Interviewer: The target is bacterial ATP synthase subunit delta, with the sequence: MSAAVARRYAVALADVVFSRNEAREVQEELLAWQRMIEEHALLLEVFRNPTVRREQKRKVLESLIARTRVRQTTANFLRVLLQNHRLAQLEEINRYFAAELDARKGVISAQVTTARPLDDETRERLRERLKAVTGREVRLQFTIDPNLIGGIVTRIGSTVYDGSVRGQLQTIRERLMGEGLS

The starting binder is: MSEAQRRFLRRLLRRMMERGAEGFEAAVLYPLSLKFPLISREELKRLYSEEDVRMAEEFAEEYRRFML

Every structure and binding outcome here is a prediction from modeled complexes, not a measurement.

For the first trial, does the binder replacement L9F leave predicted binding unchanged?

Designer: No, predicted binding falls sharply. L9, in the binder's first helix, rests against target A41 and L42. Phenylalanine keeps both and also reaches E45. The ring may fit less well than leucine, but the contacts don't explain so large a drop.

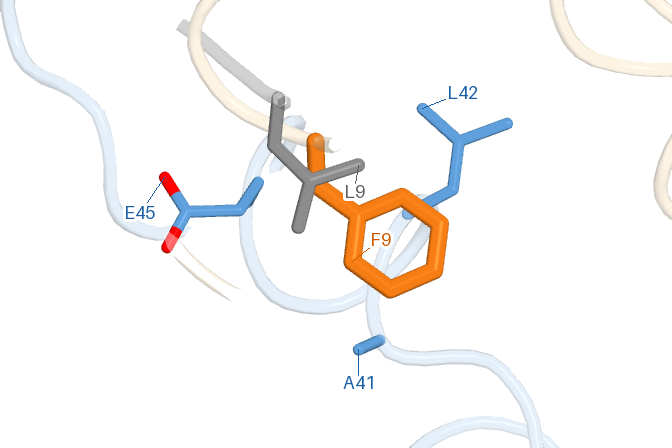
L9F beside target A41, L42 and E45, with the old side chain gray, the new one orange and target residues blue. Throughout, dashed lines are the polar contacts of just the one model drawn; some don't hold up in repeat predictions, and the text doesn't count them.

Interviewer: Should I expect F24Y+L32E+L38I to boost binding?

Designer: No, expect a steep decline, with no reliable placement of the binder. In the parent, our best design so far, F24 lies against target V52, Q56 and V60, L32 against target H40 and L43, and L38 against target L64 and R67. Adding a hydroxyl and a charge to largely greasy contacts could be costly, though no single replacement can be blamed.

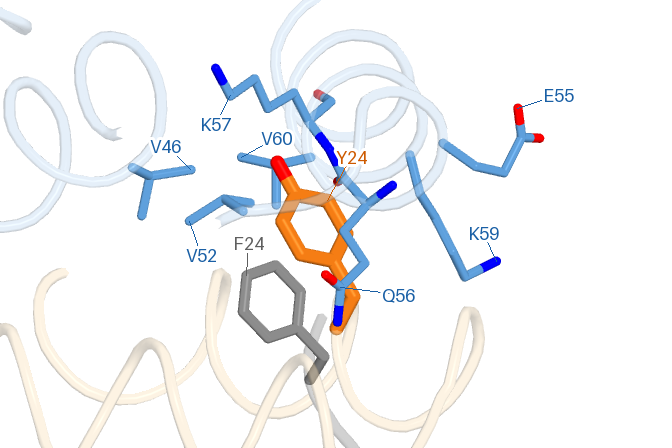
F24Y laid onto the parent's pose, near target V52, Q56 and V60.

Interviewer: Predict the direction in which I39T shifts affinity.

Designer: Neither direction; affinity likely stays about level, and the parent stays. Loop residue I39 leans on target R67, which the smaller threonine only grazes. A few contacts along the binder's second helix also fade, apparently at little cost.

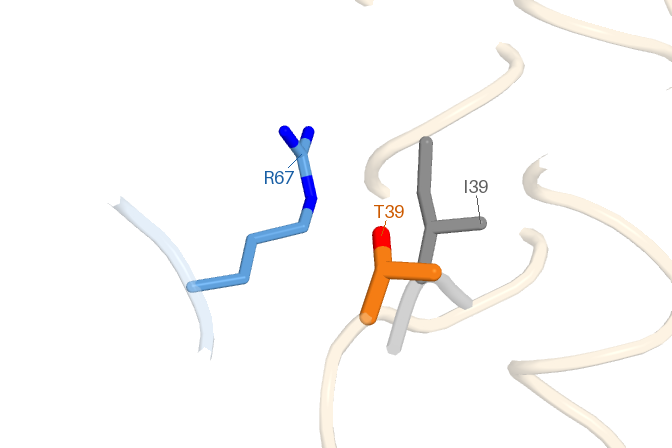
I39T beside target R67.

Interviewer: Could L38F+L47R strengthen predicted binding?

Designer: Yes, it likely does, and this becomes the parent. In the binder's loop, F38 keeps leucine's contact with target L64 and its backbone hydrogen bond to R67, while reaching target M36 and H40 too. L47, in the third helix, hardly met target R67, and arginine now puts a like charge near it. I infer that the ring's wider coverage is the likelier benefit, but the two aren't tested separately.

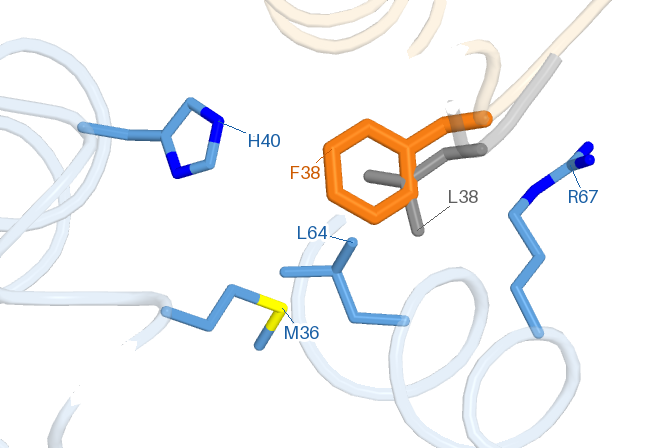
L38F among target M36, H40, L64 and R67.

Interviewer: Does A21F leave predicted binding unchanged?

Designer: No, it goes down. A21, in the second helix, touches target K59. The ring adds target E55 and Q56, but binder F24 loses target V52. Bulk against this polar patch may disturb a more useful hydrophobic contact.

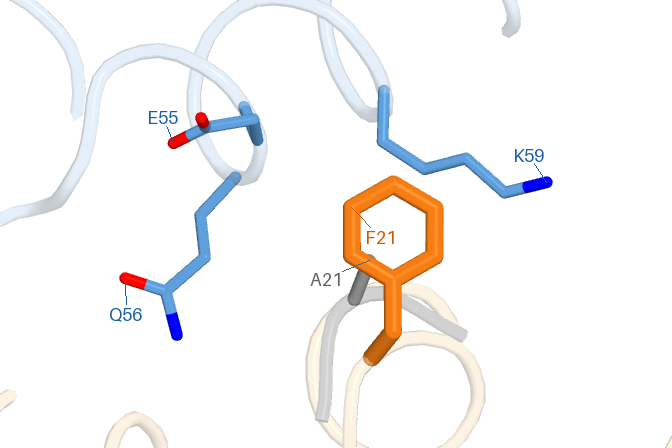
A21F beside target E55, Q56 and K59.

Interviewer: Should I expect a boost from L9F+L29M?

Designer: No, expect a large decline. F9 meets target A41 and L42, as leucine does. In the second helix, M29 keeps target L64 and adds S63. L9F already fared badly alone, so it may account for the loss, leaving methionine's effect unclear.

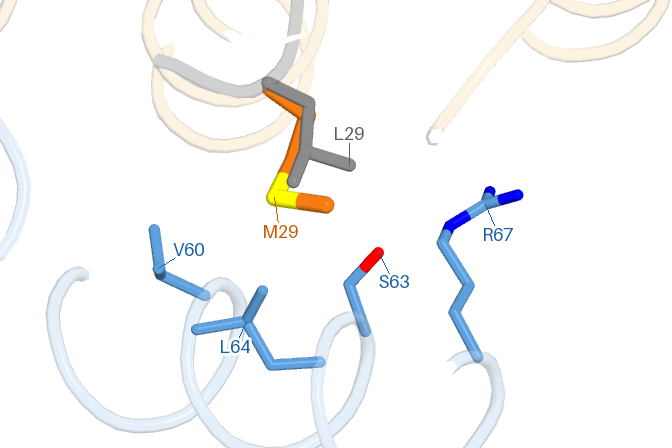
L29M near target V60, S63, L64 and R67.

Interviewer: Which way do you predict L13R+L32M+E43R shifts affinity?

Designer: Downward; affinity likely drops a long way, and the model can't settle on a complex. In the parent, L13 nestles among target E45, V46, N49 and V52, L32 covers target H40, L42 and L43, and E43 forms a salt bridge with target R67. The arginines would put a charge into a partly hydrophobic site and turn an attraction into repulsion. Either might matter, as might methionine's different shape.

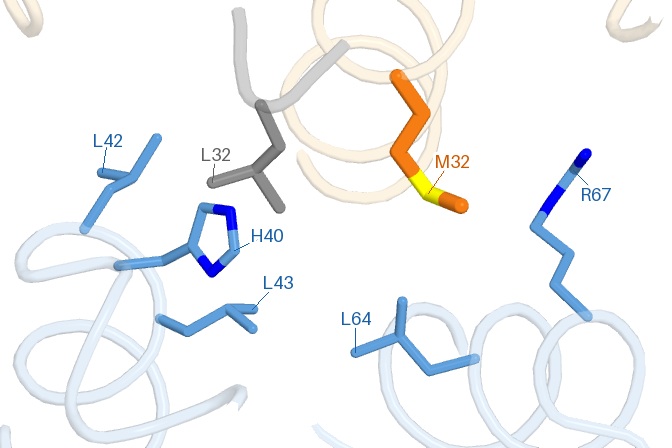
L32M laid onto the parent's pose, near target H40, L42 and L43.

Interviewer: Could E22I+F38E improve predicted binding?

Designer: No, it likely weakens it greatly. Binder E22 had a salt bridge with target K59, and F38 covered target M36, H40 and L64. Neither new residue holds a lasting contact, and binder L13 slips off target N49 and V52. Losing a charge pair and a hydrophobic anchor together plausibly explains it.

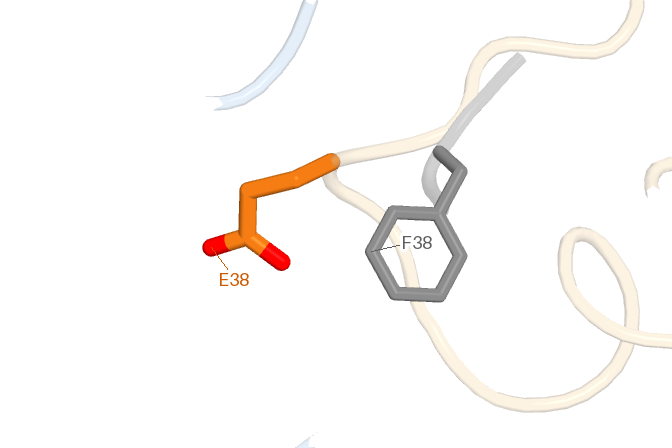
F38E with the old binder laid onto the new pose, where no target residue is close enough to draw.

Interviewer: Does M17T+E25A+F66R leave predicted binding unchanged?

Designer: No, it goes up, and all three carry forward. T17, in the first helix, keeps methionine's contact with target V52 and its backbone hydrogen bond to Q56. A25, in the second, still touches target K59 but gives up glutamate's hydrogen bond to S63. Position 66, in the fourth helix, has no consistent target contact either way. Alanine favors helices and arginine suits solvent, but the contacts don't explain the gain.

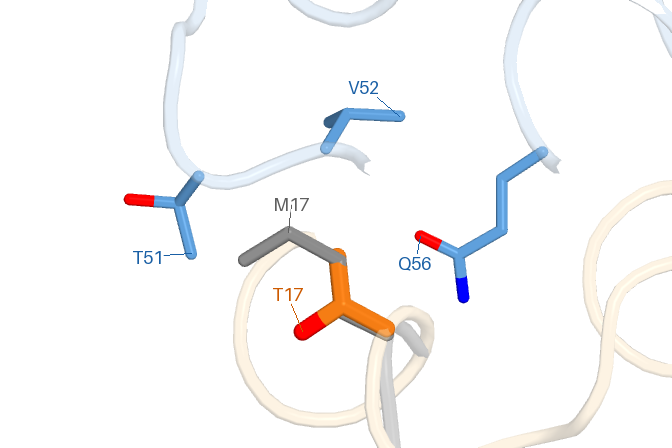
M17T beside target T51, V52 and Q56.

Interviewer: Should I expect T17A+L29D+F38G to boost binding?

Designer: No, expect a severe decline. A17 loses target V52, though its backbone bonds to target R53 and Q56. D29 trades contact with target L64 for a hydrogen bond to S63 and a salt bridge with R67, while binder E43 loses its own bridge to that arginine. G38 gives up everything the ring covered. The new polar bonds seem unable to repay the lost hydrophobic burial.

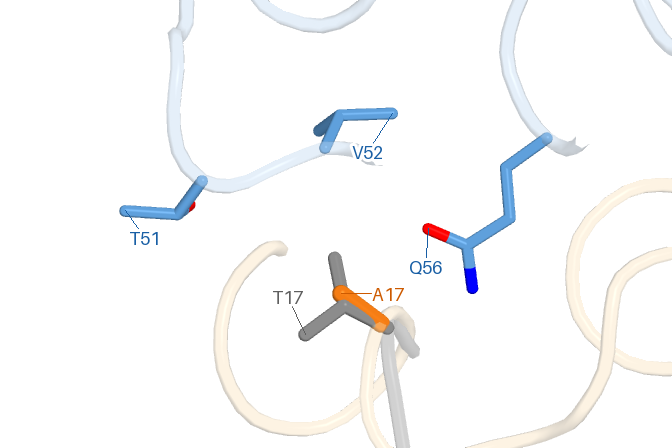
T17A beside target T51, V52 and Q56.

Interviewer: Predict how R19N+F38M+Y48F shifts affinity.

Designer: Downward, likely by a lot, with no dependable binding arrangement. These are all loop positions. In the parent, R19 bonds through its backbone to target Q56, Y48 only brushes target S63, and F38 spans target M36, H40 and L64. Flexible methionine may be a poor substitute for that ring, although the other replacements could contribute.

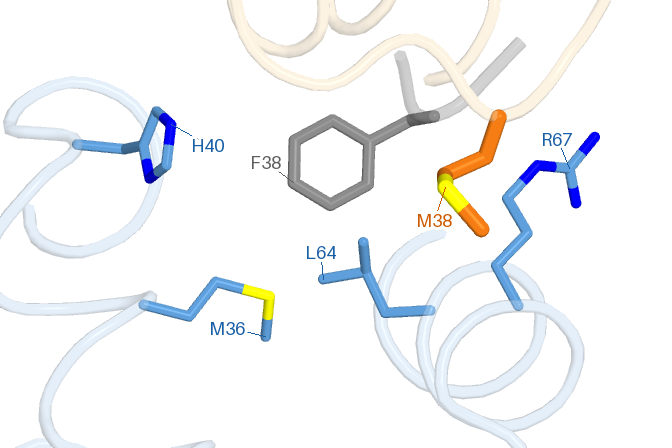
F38M laid onto the parent's pose, among target M36, H40, L64 and R67.

Interviewer: Could T17H+L29A+E43W raise predicted affinity?

Designer: No, it likely lowers it heavily, and the binder's position becomes uncertain. Histidine brings a ring to where T17 meets target V52, alanine shortens the side chain lying on target S63 and L64, and tryptophan removes the charge paired with target R67. Their shares can't be separated.

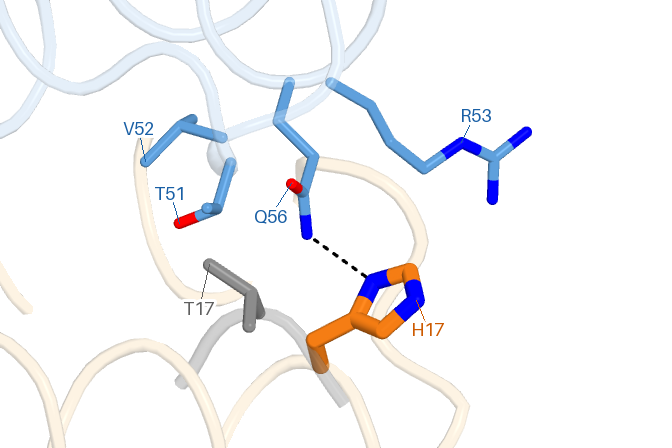
T17H near target T51, V52, R53 and Q56.

Interviewer: Does A21L+E22I+R47Q leave predicted binding unchanged?

Designer: No, it drops far, and no trustworthy complex emerges. In the parent, A21 touches target E55, E22 pairs with target K59, and R47 sits near target R67. Glutamine should ease that last repulsion, so I suspect the greasy side chains facing charged residues. That would fit the earlier trials containing A21F and E22I.

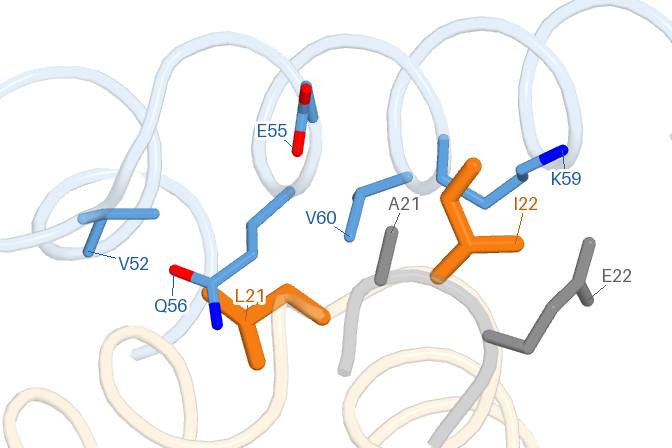
A21L and E22I laid onto the parent's pose, near target E55, Q56 and K59.

Interviewer: Should I expect F36R+I39A to boost binding?

Designer: No, expect a major decline, again without a clear placement. The parent's F36 just skims target H40, and I39 rests on target R67. Such modest contacts don't explain the result, especially as threonine was tolerated at 39. These residues may help shape the loop that presents binder F38.

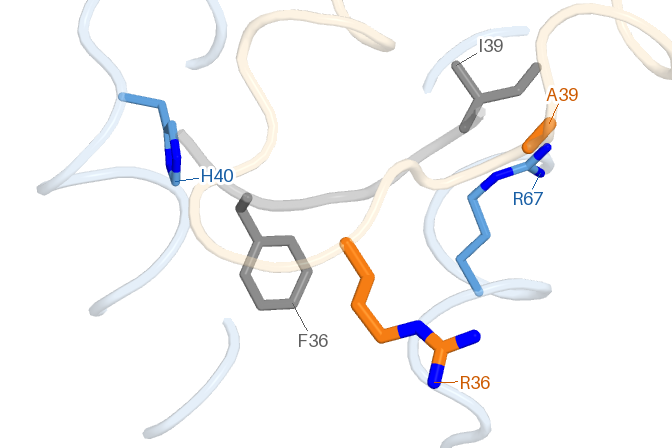
F36R and I39A laid onto the parent's pose, near target H40 and R67.

Interviewer: Predict the direction in which P31V moves affinity.

Designer: Upward; affinity likely rises, making this the parent. P31, in the second helix, scarcely reaches target L42, whereas valine sits against it. Binder R19 gains a backbone hydrogen bond to target R53 and binder A21 meets target Q56, while binder Y63 leaves L42. The gain may come from closer hydrophobic contact, or from restoring a helical hydrogen bond that proline cannot donate.

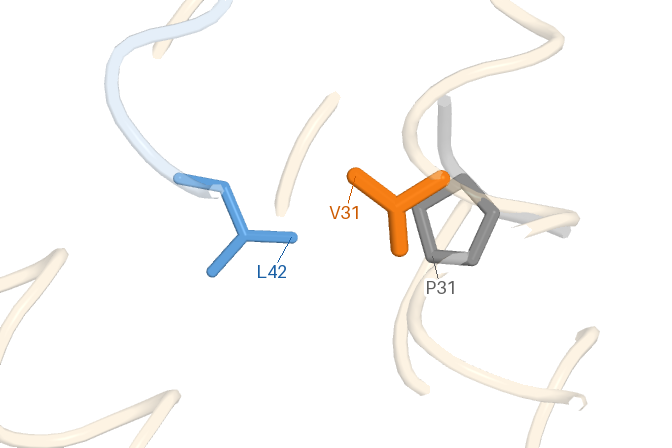
P31V beside target L42.

Interviewer: Could M1V+M16S boost predicted binding?

Designer: No, it likely stays about level, so the parent is kept. The binder's first residue moves from target A41 to E45. M16, in the first helix, lay on target L42, while serine only brushes Q56. Binder Q5 and F8 pick up target L42, perhaps compensating, although L9 and L13 shed some contacts.

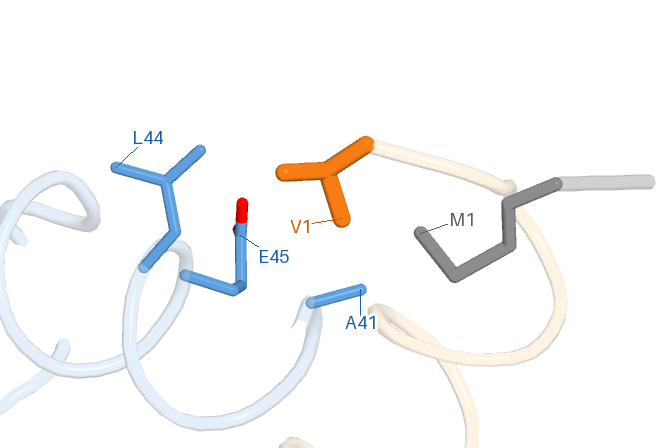
M1V with the old binder laid onto the new pose, near target A41, L44 and E45.

Interviewer: Does M16F leave predicted binding unchanged?

Designer: No, it goes down. F16 also leaves target L42 and grazes Q56. The serine variant lost L42 with little penalty, so that alone seems insufficient. Here binder L13 loses target N49 and V52, and binder F38 loses target H40, suggesting that the ring unsettles the wider fit.

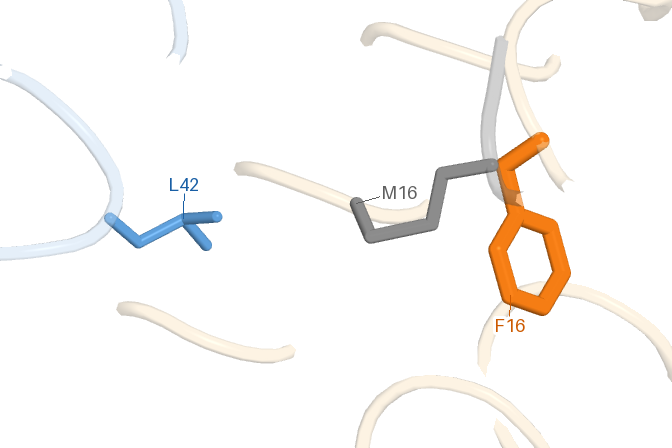
M16F near target L42.

Interviewer: Which design comes out best overall?

Designer: The one carrying M17T+E25A+P31V+L38F+L47R+F66R. It is predicted to bind far better than the start, with a confidently modeled interface. Its sequence is: MSEAQRRFLRRLLRRMTERGAEGFAAAVLYVLSLKFPFISREELKRRYSEEDVRMAEEFAEEYRRRML

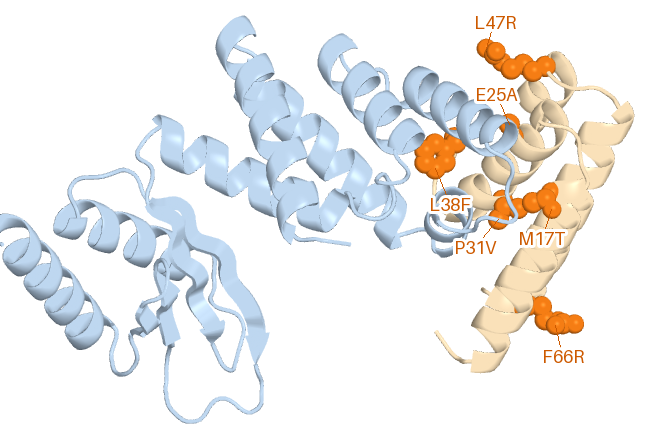
The final complex, with the target pale blue, the binder pale orange and side chains that differ from the start as orange spheres.

Interviewer: What does this target want from a binder?

Designer: The predictions favor a well-fitted hydrophobic face. Binder L9 and V31 meet target L42, while L13, F24 and V28 gather around target V46, V52 and V60. L29 covers target L64, L32 meets target H40 and L43, and an aromatic ring at binder 38 spans target M36, H40 and L64. Around that face, they favor glutamates at binder 22 and 43, paired with target K59 and R67, and small side chains at 17, 21 and 25. Much of this rests on combined replacements or on contacts alone, so individual contributions are uncertain.

The clearest evidence favors valine over proline at binder 31 and argues against phenylalanine at 9, 16 and 21. More tentatively, avoid charging or shrinking the main hydrophobic residues, or removing those salt bridges. In these models, extra bulk can add contacts and still weaken binding.